User: How does this starting nanobody sit on its target, the circadian clock protein KaiB from Nocardioides sp.?

Target: MSTHLFRLFVAGASPRSFRAQQSLEALVAAALPDEREVIEVIDVLERPDLAEEAGVVATPLVVRERPLPTRRVVGDLSDPFRLADALGLDRPLRSISKERPT

Nanobody: QVQLQESGGGLVQPGGSLRLSCAASGFTSSITTMGWFRQAPGKEREFVAASRRASGRTNYADSVKGRFTISTDNAKNTVYLQMNSLNSGDTAVYYCAAQVQIIRPWDRPEDYAYWGQGTQVTVSS

The predicted pose of the binder on its target:
């Protein structure tokens, strides 16, 4: 099935880059637990062509490429509620009452 | 755009230890995951272990849990595999592999974009 696709633009292999990756990985795993997780990481220092094509002016930048419409979030990605809302991953605090066996 | 070079293979007696290394070069800042697969003669390539660079999370094949430890040196773009309590079933060519995406599950060879040339590990009686 078609799945969510994310691109994460970072600058170098820095602590900031790693925090952004951790934050996005954790959010996607929580919001989309049954999906094959796909997050492409792009270093703008290694691929300035891809950064230019995507209009990257600051990092970290997350782009949800799928599903459409695209969503973009730049800056501090550490707040999972802000990140989820911005990416359209509205994972409300749902009850853990999904108890149906059978 | 990423080259992987393994080292540290060799001949070891049962119960012995080896440490494999894999150094990445090229476009390494996008590497999300480094890991190890192995292939014995006549068998399919199988997952051994992998580590996420950002989180430090690890995953191991059941056959190596408790005996093998994966670790990383992000400053050197290098992943290590400490192999202890080796037995004849561990004899194989060991391949370093890397992902540039964060993908679940971790253990599918087709989800790794880059591969090293392999290093032979032989456990002989």
């Amino acid at each position: 099935m078609s799945t969510h696709l994310f691109r994460l633009f970072v600058a170098g292999a820095s602590p900031r880059s790693f925090r952004a990756q951790q934050s996005l990985e954790a959010l996607v795993a929580a919001a989309l637990p049954d999906e094959r997780e796909v997050i492409e990481v792009i270093d703008v220092l290694e691929r300035p062509d891809l950064a230019e094509e995507a209009g990257v002016v600051a990092t970290p930048l997350v782009v949800r490429e799928r599903p459409l419409p695209t969503r973009r979030v730049v800056g501090d990605l550490s707040d999972p509620f802000r990140l989820a809302d911005a990416l359209g991953l509205d994972r409300p605090l749902r009850s853990i009452s999904k108890e149906r066996p059978t | 755009q990423v080259q992987l070079q393994e080292s540290g293979g060799g001949l070891v007696q049962p119960g012995g230890s080896l440490r494999l290394s894999c150094a990445a070069s090229g476009f390494t800042s996008s590497i999300t995951t480094m890991g190890w697969f192995r292939q014995a003669p006549g068998k399919e390539r199988e997952f051994v272990a992998a580590s996420r660079r950002a989180s430090g999370r690890t995953n191991y094949a059941d056959s190596v849990k408790g005996r093998f430890t994966i670790s990383t040196d992000n400053a050197k773009n290098t992943v290590y595999l400490q192999m202890n309590s080796l037995n004849s079933g561990d004899t194989a060519v060991y391949y370093c592999a890397a992902q540039v995406q964060i993908i679940r599950p971790w253990d599918r060879p087709e989800d790794y974009a880059y591969w090293g040339q392999g290093t032979q590990v032989t456990v002989s009686s």

Model: All structures and binding effects here come from computation, with nothing measured. Numbering runs sequentially along each chain rather than by an antibody scheme.

CDR3 lies along a target strand, with binder V100 and I102 forming backbone hydrogen bonds to target V41 and I39. Binder R104 and D111 make salt bridges with target E37 and R36, respectively. In CDR2, R52 and R57 pair with E25 on a target helix, while CDR1 hydrogen-bonds to target V41, D43 and E46. This design is the reference until a mutant improves on it.

User: What do R52K and S55R do together in CDR2?

Model: Predicted affinity decreases sharply. K52 keeps the salt bridge to target E25, and R55 rests against target Q22, which serine only grazed. However, binder R57 loses its bridge to E25, and contacts with target F18 and Q21 disappear. The pair may unsettle the fit against the helix, though neither mutation can be blamed individually.

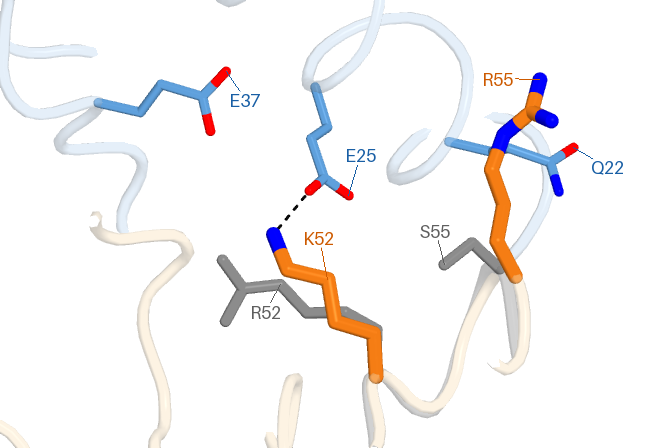
R52K and S55R near target Q22, E25 and E37, with old side chains gray, new ones orange and target residues blue. Throughout, dashed lines are the polar contacts of just the one model drawn; some don't hold up in repeat predictions, and the text doesn't count them.

User: What about T28K in CDR1?

Model: T28K is predicted to strengthen binding, and this mutant becomes the reference. The local contacts do not explain why: threonine's backbone hydrogen bond to target E46 gives way to a glancing contact, and neighboring CDR1 residues lose interactions too. Farther away, binder R104 gains a backbone hydrogen bond with target E37.

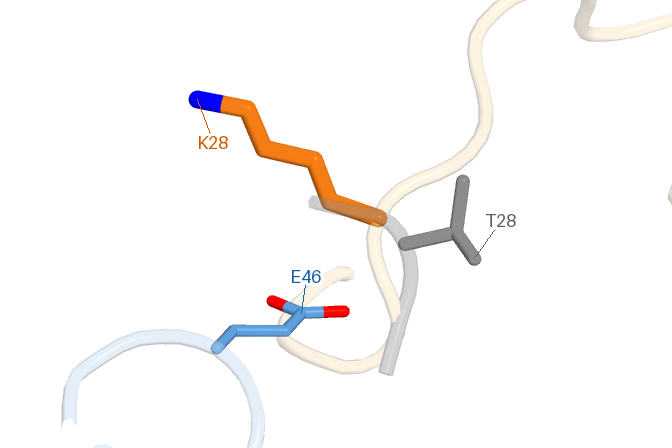
T28K beside target E46.

User: How does Q101Y with R104M fare in CDR3?

Model: It is a much poorer predicted binder. Y101 still lies against target E40 but lacks glutamine's hydrogen bond to it and contact with target V38. M104 touches target V28 and A29, giving up arginine's salt bridge to target E37 and hydrogen bonds to the backbone of that loop. Nonpolar contact seems a poor substitute, although the two effects are not separated.

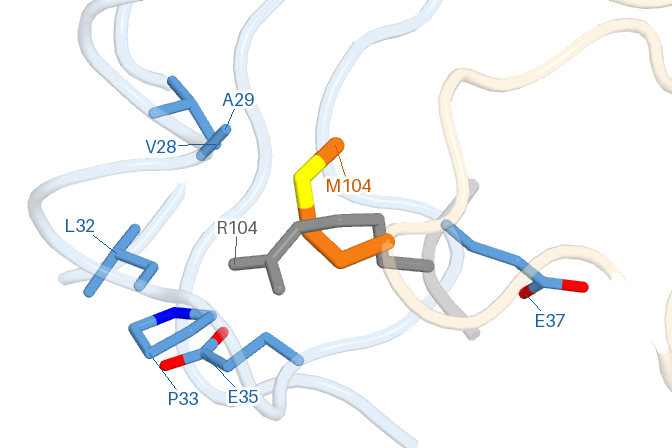
R104M among target V28, A29, L32, P33, E35 and E37.

User: And W106Y, also in CDR3?

Model: Predicted affinity decreases greatly. Tryptophan only brushes target E25, and tyrosine makes no lasting contact, while binder S55 comes away from target Q22. These small differences hardly explain the result. The larger ring may support the shape of CDR3.

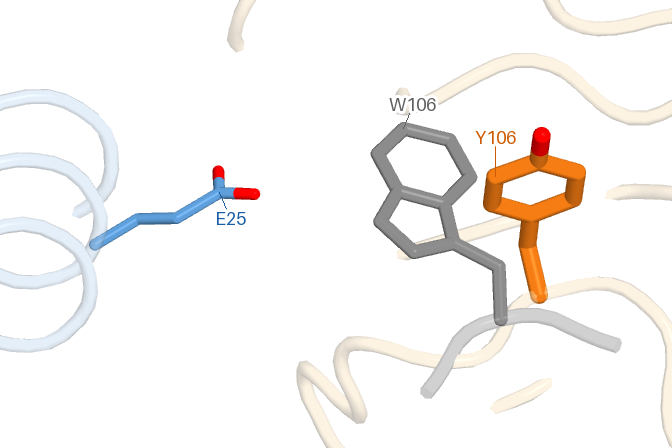
W106Y near target E25.

User: What happens with T32V in CDR1 plus R104N?

Model: The pair is predicted to weaken binding. V32 loses threonine's contact with target V41. N104 keeps the backbone hydrogen bond to target E37, but this short, neutral residue forms neither the salt bridge nor the bonds to target L32 and P33. Either mutation could account for the decline.

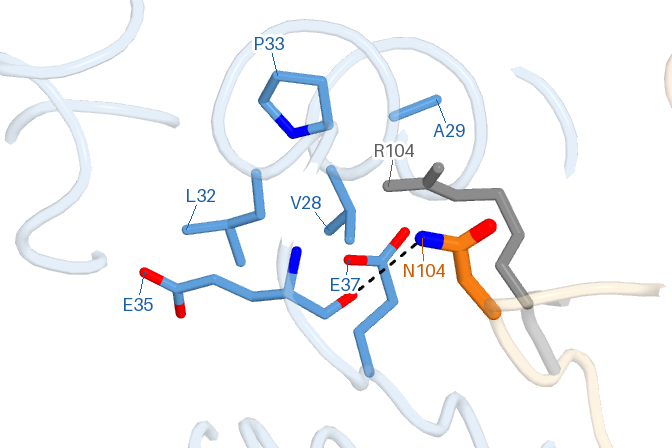
R104N with target A29, L32, P33, E37 and their neighbors.

User: What does R52N do on its own?

Model: It gives a poorer predicted binder. Arginine lies against target E25 and pairs with its charge, whereas asparagine scarcely reaches it. CDR1 also loses hydrogen bonds to target D43 and E46. A long, positive side chain appears to suit this acidic spot on the helix.

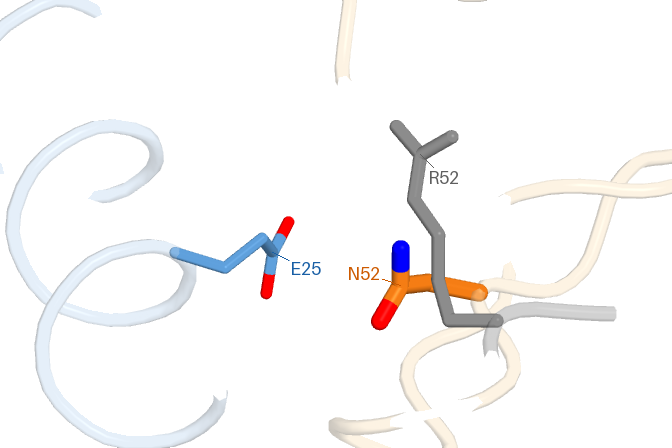
R52N beside target E25.

User: And shortening a CDR3 side chain with Q101N?

Model: Predicted affinity decreases. With one methylene fewer, the residue loses its contacts with target V38 and E40, including the hydrogen bond, and its backbone bonds to target V41 instead. Binder I103 now pairs with target I39, suggesting that CDR3 slips along the strand into a less favorable register.

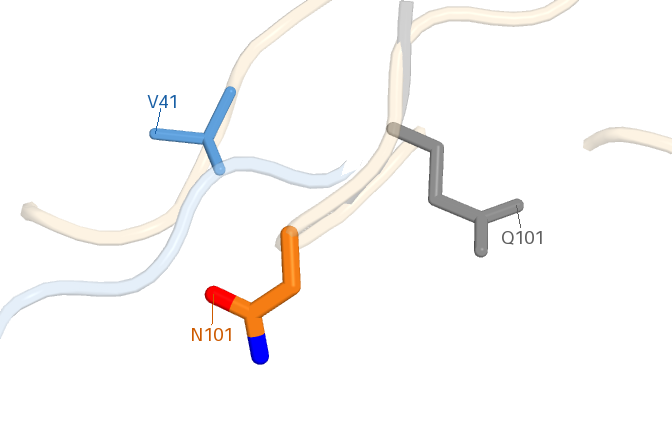
Q101N near target V41, with the old binder laid onto the new pose.

User: What is the effect of D111W, late in CDR3?

Model: It is predicted to weaken binding substantially. Tryptophan can lie against target R36 but cannot replace aspartate's salt bridge. Binder Q101 and R104 also lose hydrogen bonds to target E40 and E37, so the charge pair may help hold the wider loop in place.

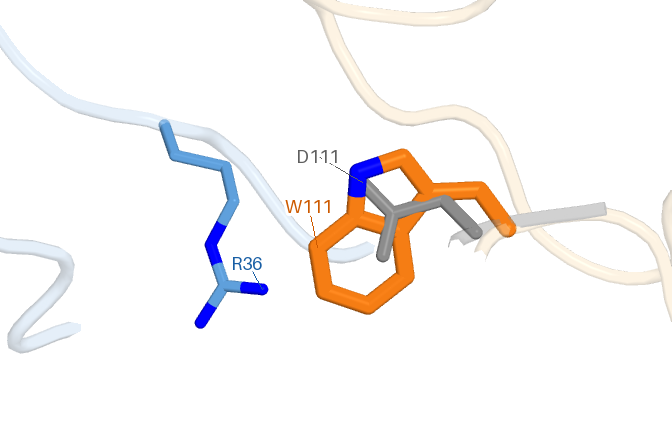
D111W beside target R36.

User: How about V100T together with Q101V?

Model: Predicted affinity increases, and both mutations join K28 in the reference. T100 forms a backbone hydrogen bond with target V41, which V100 only skims in the previous reference. V101 keeps contact with target V38 and E40 without glutamine's hydrogen bond, and CDR1 regains contacts with target D43 and E46. Beta-branched residues favor extended backbones, which may suit this strand pairing, but this mutant alone cannot divide the credit.

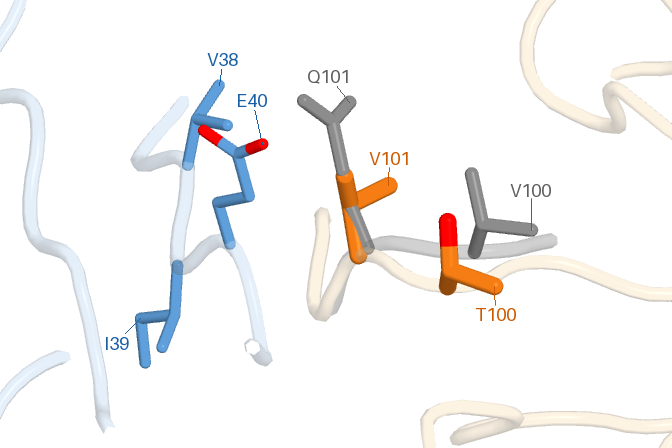
V100T and Q101V along target V38, I39 and E40.

User: What does T58I do in CDR2?

Model: Predicted affinity is essentially unchanged, so the reference keeps T58. Neither threonine nor isoleucine touches the target consistently, which fits the lack of effect.

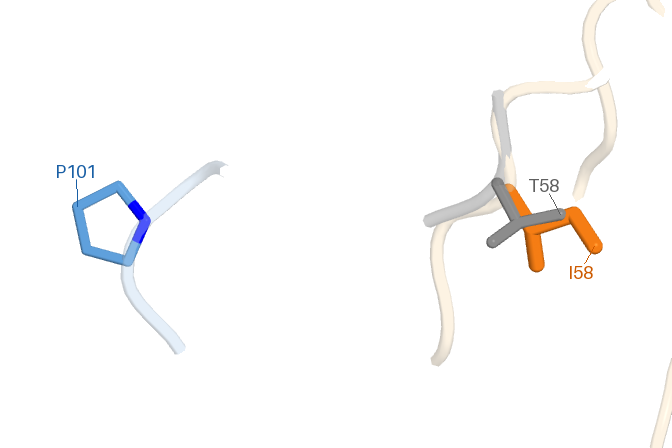
T58I, with target P101 drawn.

User: What if V101Q restores glutamine while T100 stays?

Model: That mutant is a poorer predicted binder. Glutamine touches target E40 but loses valine's contact with target V38, and binder I103 leaves V38 as well. This isolates a benefit from valine when T100 is present, plausibly through nonpolar contact and strand preference.

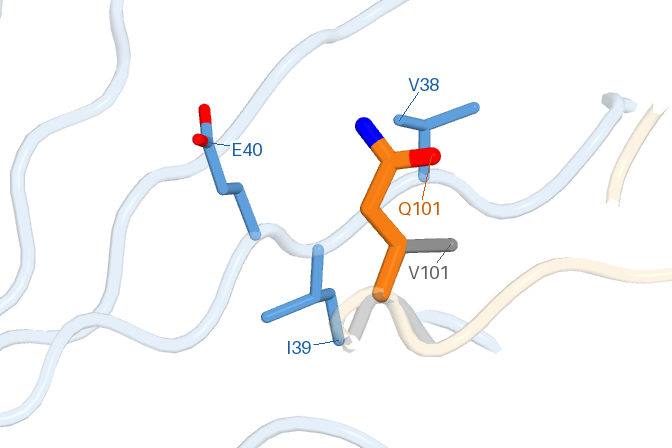
V101Q along target V38, I39 and E40.

User: What comes of combining T32R and D111E?

Model: Predicted affinity decreases steeply, although the local contacts look intact. R32 keeps threonine's contact with target V41 and adds a hydrogen bond to its backbone, while E111 preserves the bridge to target R36. However, binder residues 27 to 29 lose contacts with target D43 and E46. The bulky arginine might displace CDR1, but E111 may also contribute.

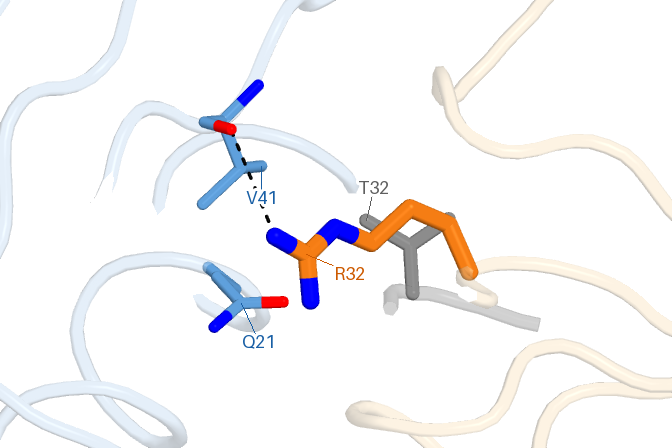
T32R near target Q21 and V41.

User: And T32S by itself?

Model: This mutation is predicted to weaken binding. Threonine sits against target V41, whereas serine makes only marginal contact with target Q21 and V41. Binder A54 also loses a backbone hydrogen bond to target Q22. Since serine retains the hydroxyl, threonine's methyl group probably matters to the fit.

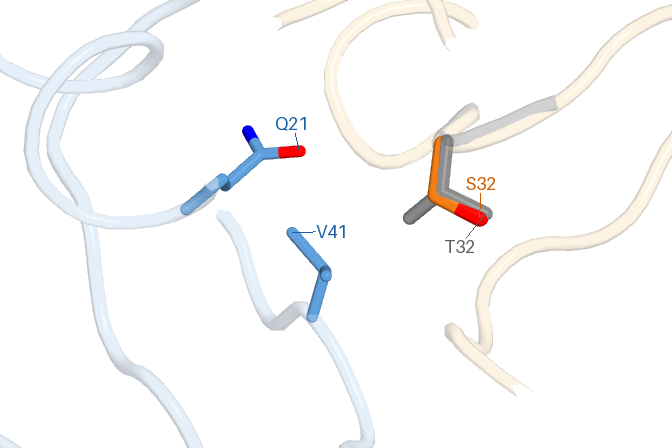
T32S near target Q21 and V41.

User: How does R57E in CDR2 do alongside V101F?

Model: The result is a far poorer predicted binder. R57 has no persistent target contact in the reference, but E57 brings a negative charge near target E25. F101 retains valine's contacts with target V38 and E40 and adds target I39. Charge repulsion is a plausible cause, though a cost from the large ring cannot be excluded.

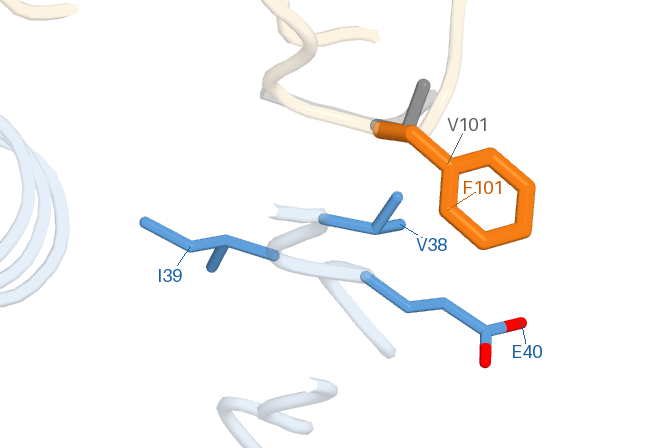
V101F against target V38, I39 and E40.

User: What does R52N do now that the reference carries T100 and V101?

Model: Here it is predicted to weaken binding severely. The salt bridge to target E25 disappears again, and CDR1 loses contacts with target D43 and E46. Binder S55 and R57 pick up contacts with E25, but apparently cannot compensate.

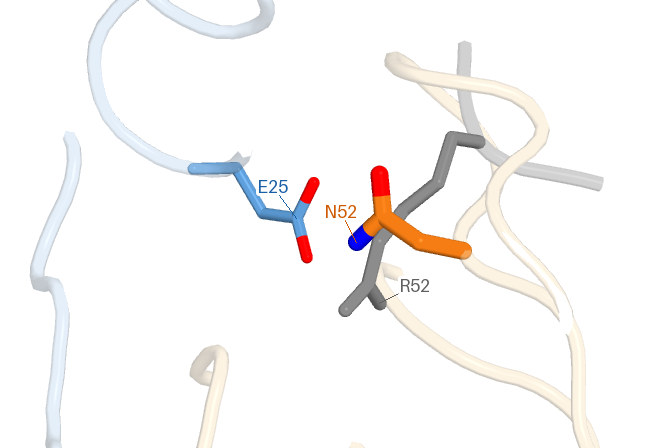
R52N and target E25.

User: And its neighbor, R53V?

Model: Predicted affinity decreases markedly. Arginine only grazes target A13 and F18, and valine still grazes F18, so direct contacts explain little. Binder residues 27 to 29 lose interactions with target D43 and E46, hinting that R53 helps position CDR1.

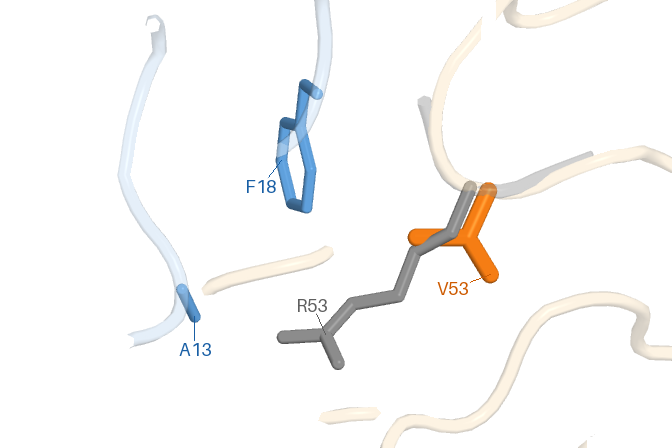
R53V near target A13 and F18.

User: What happens when K28T restores the original threonine?

Model: This is a better predicted binder and becomes the reference. Both residues hydrogen-bond through their backbone to target E46, and binder S29 now also touches target G12. The opposite mutation was favored before positions 100 and 101 changed, so the preference may depend on context or reflect variation between predictions. The contacts do not settle it.

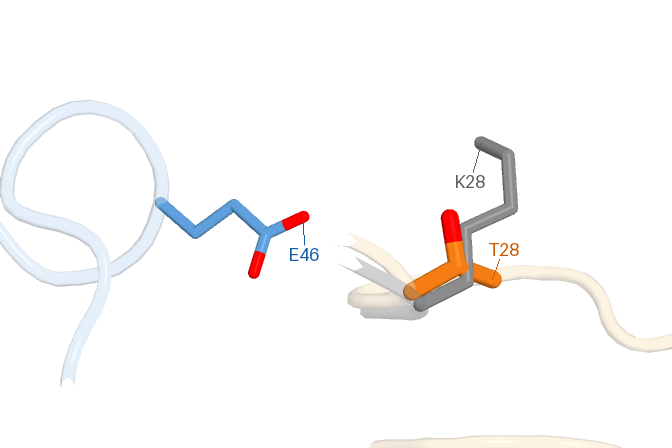
K28T beside target E46.

User: Which design is best overall?

Model: The K28T mutant is best, and it is a far better predicted binder than the starting nanobody, with a confidently modelled interface. With position 28 restored, it differs from the start only by V100T and Q101V.

Final design: QVQLQESGGGLVQPGGSLRLSCAASGFTSSITTMGWFRQAPGKEREFVAASRRASGRTNYADSVKGRFTISTDNAKNTVYLQMNSLNSGDTAVYYCAAQTVIIRPWDRPEDYAYWGQGTQVTVSS

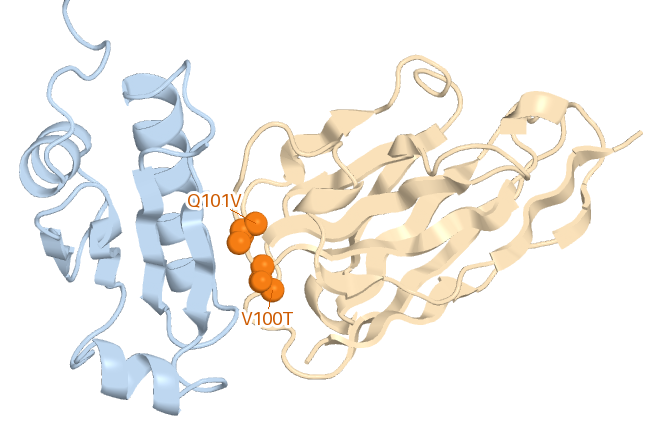
The final complex, with the target pale blue, the binder pale orange and the V100T and Q101V side chains as orange spheres.

User: What does this target want from a binder?

Model: The predictions favor an extended CDR3 paired with the target strand from V38 to V41. Binder T100 and I102 supply backbone hydrogen bonds, while nonpolar V101 and I103 cover target V38. Valine at 101 has direct support, whereas threonine at 100 is never tested alone.

Around that strand, they favor complementary charges: binder R52 for target E25, R104 for target E37 and the nearby backbone, and D111 for target R36. The evidence for R104 comes only from double mutants. In CDR1, small polar S29 and S30 provide hydrogen bonds around target D43, and threonine at 32 suits target V41. Position 28 shows no consistent preference.

The predictions argue against removing those salt bridges, shortening T32 to serine and, less certainly, placing an acid near target E25. They also favor keeping binder R53 and W106, whose tested replacements sharply decrease predicted affinity even though both residues hardly touch the target.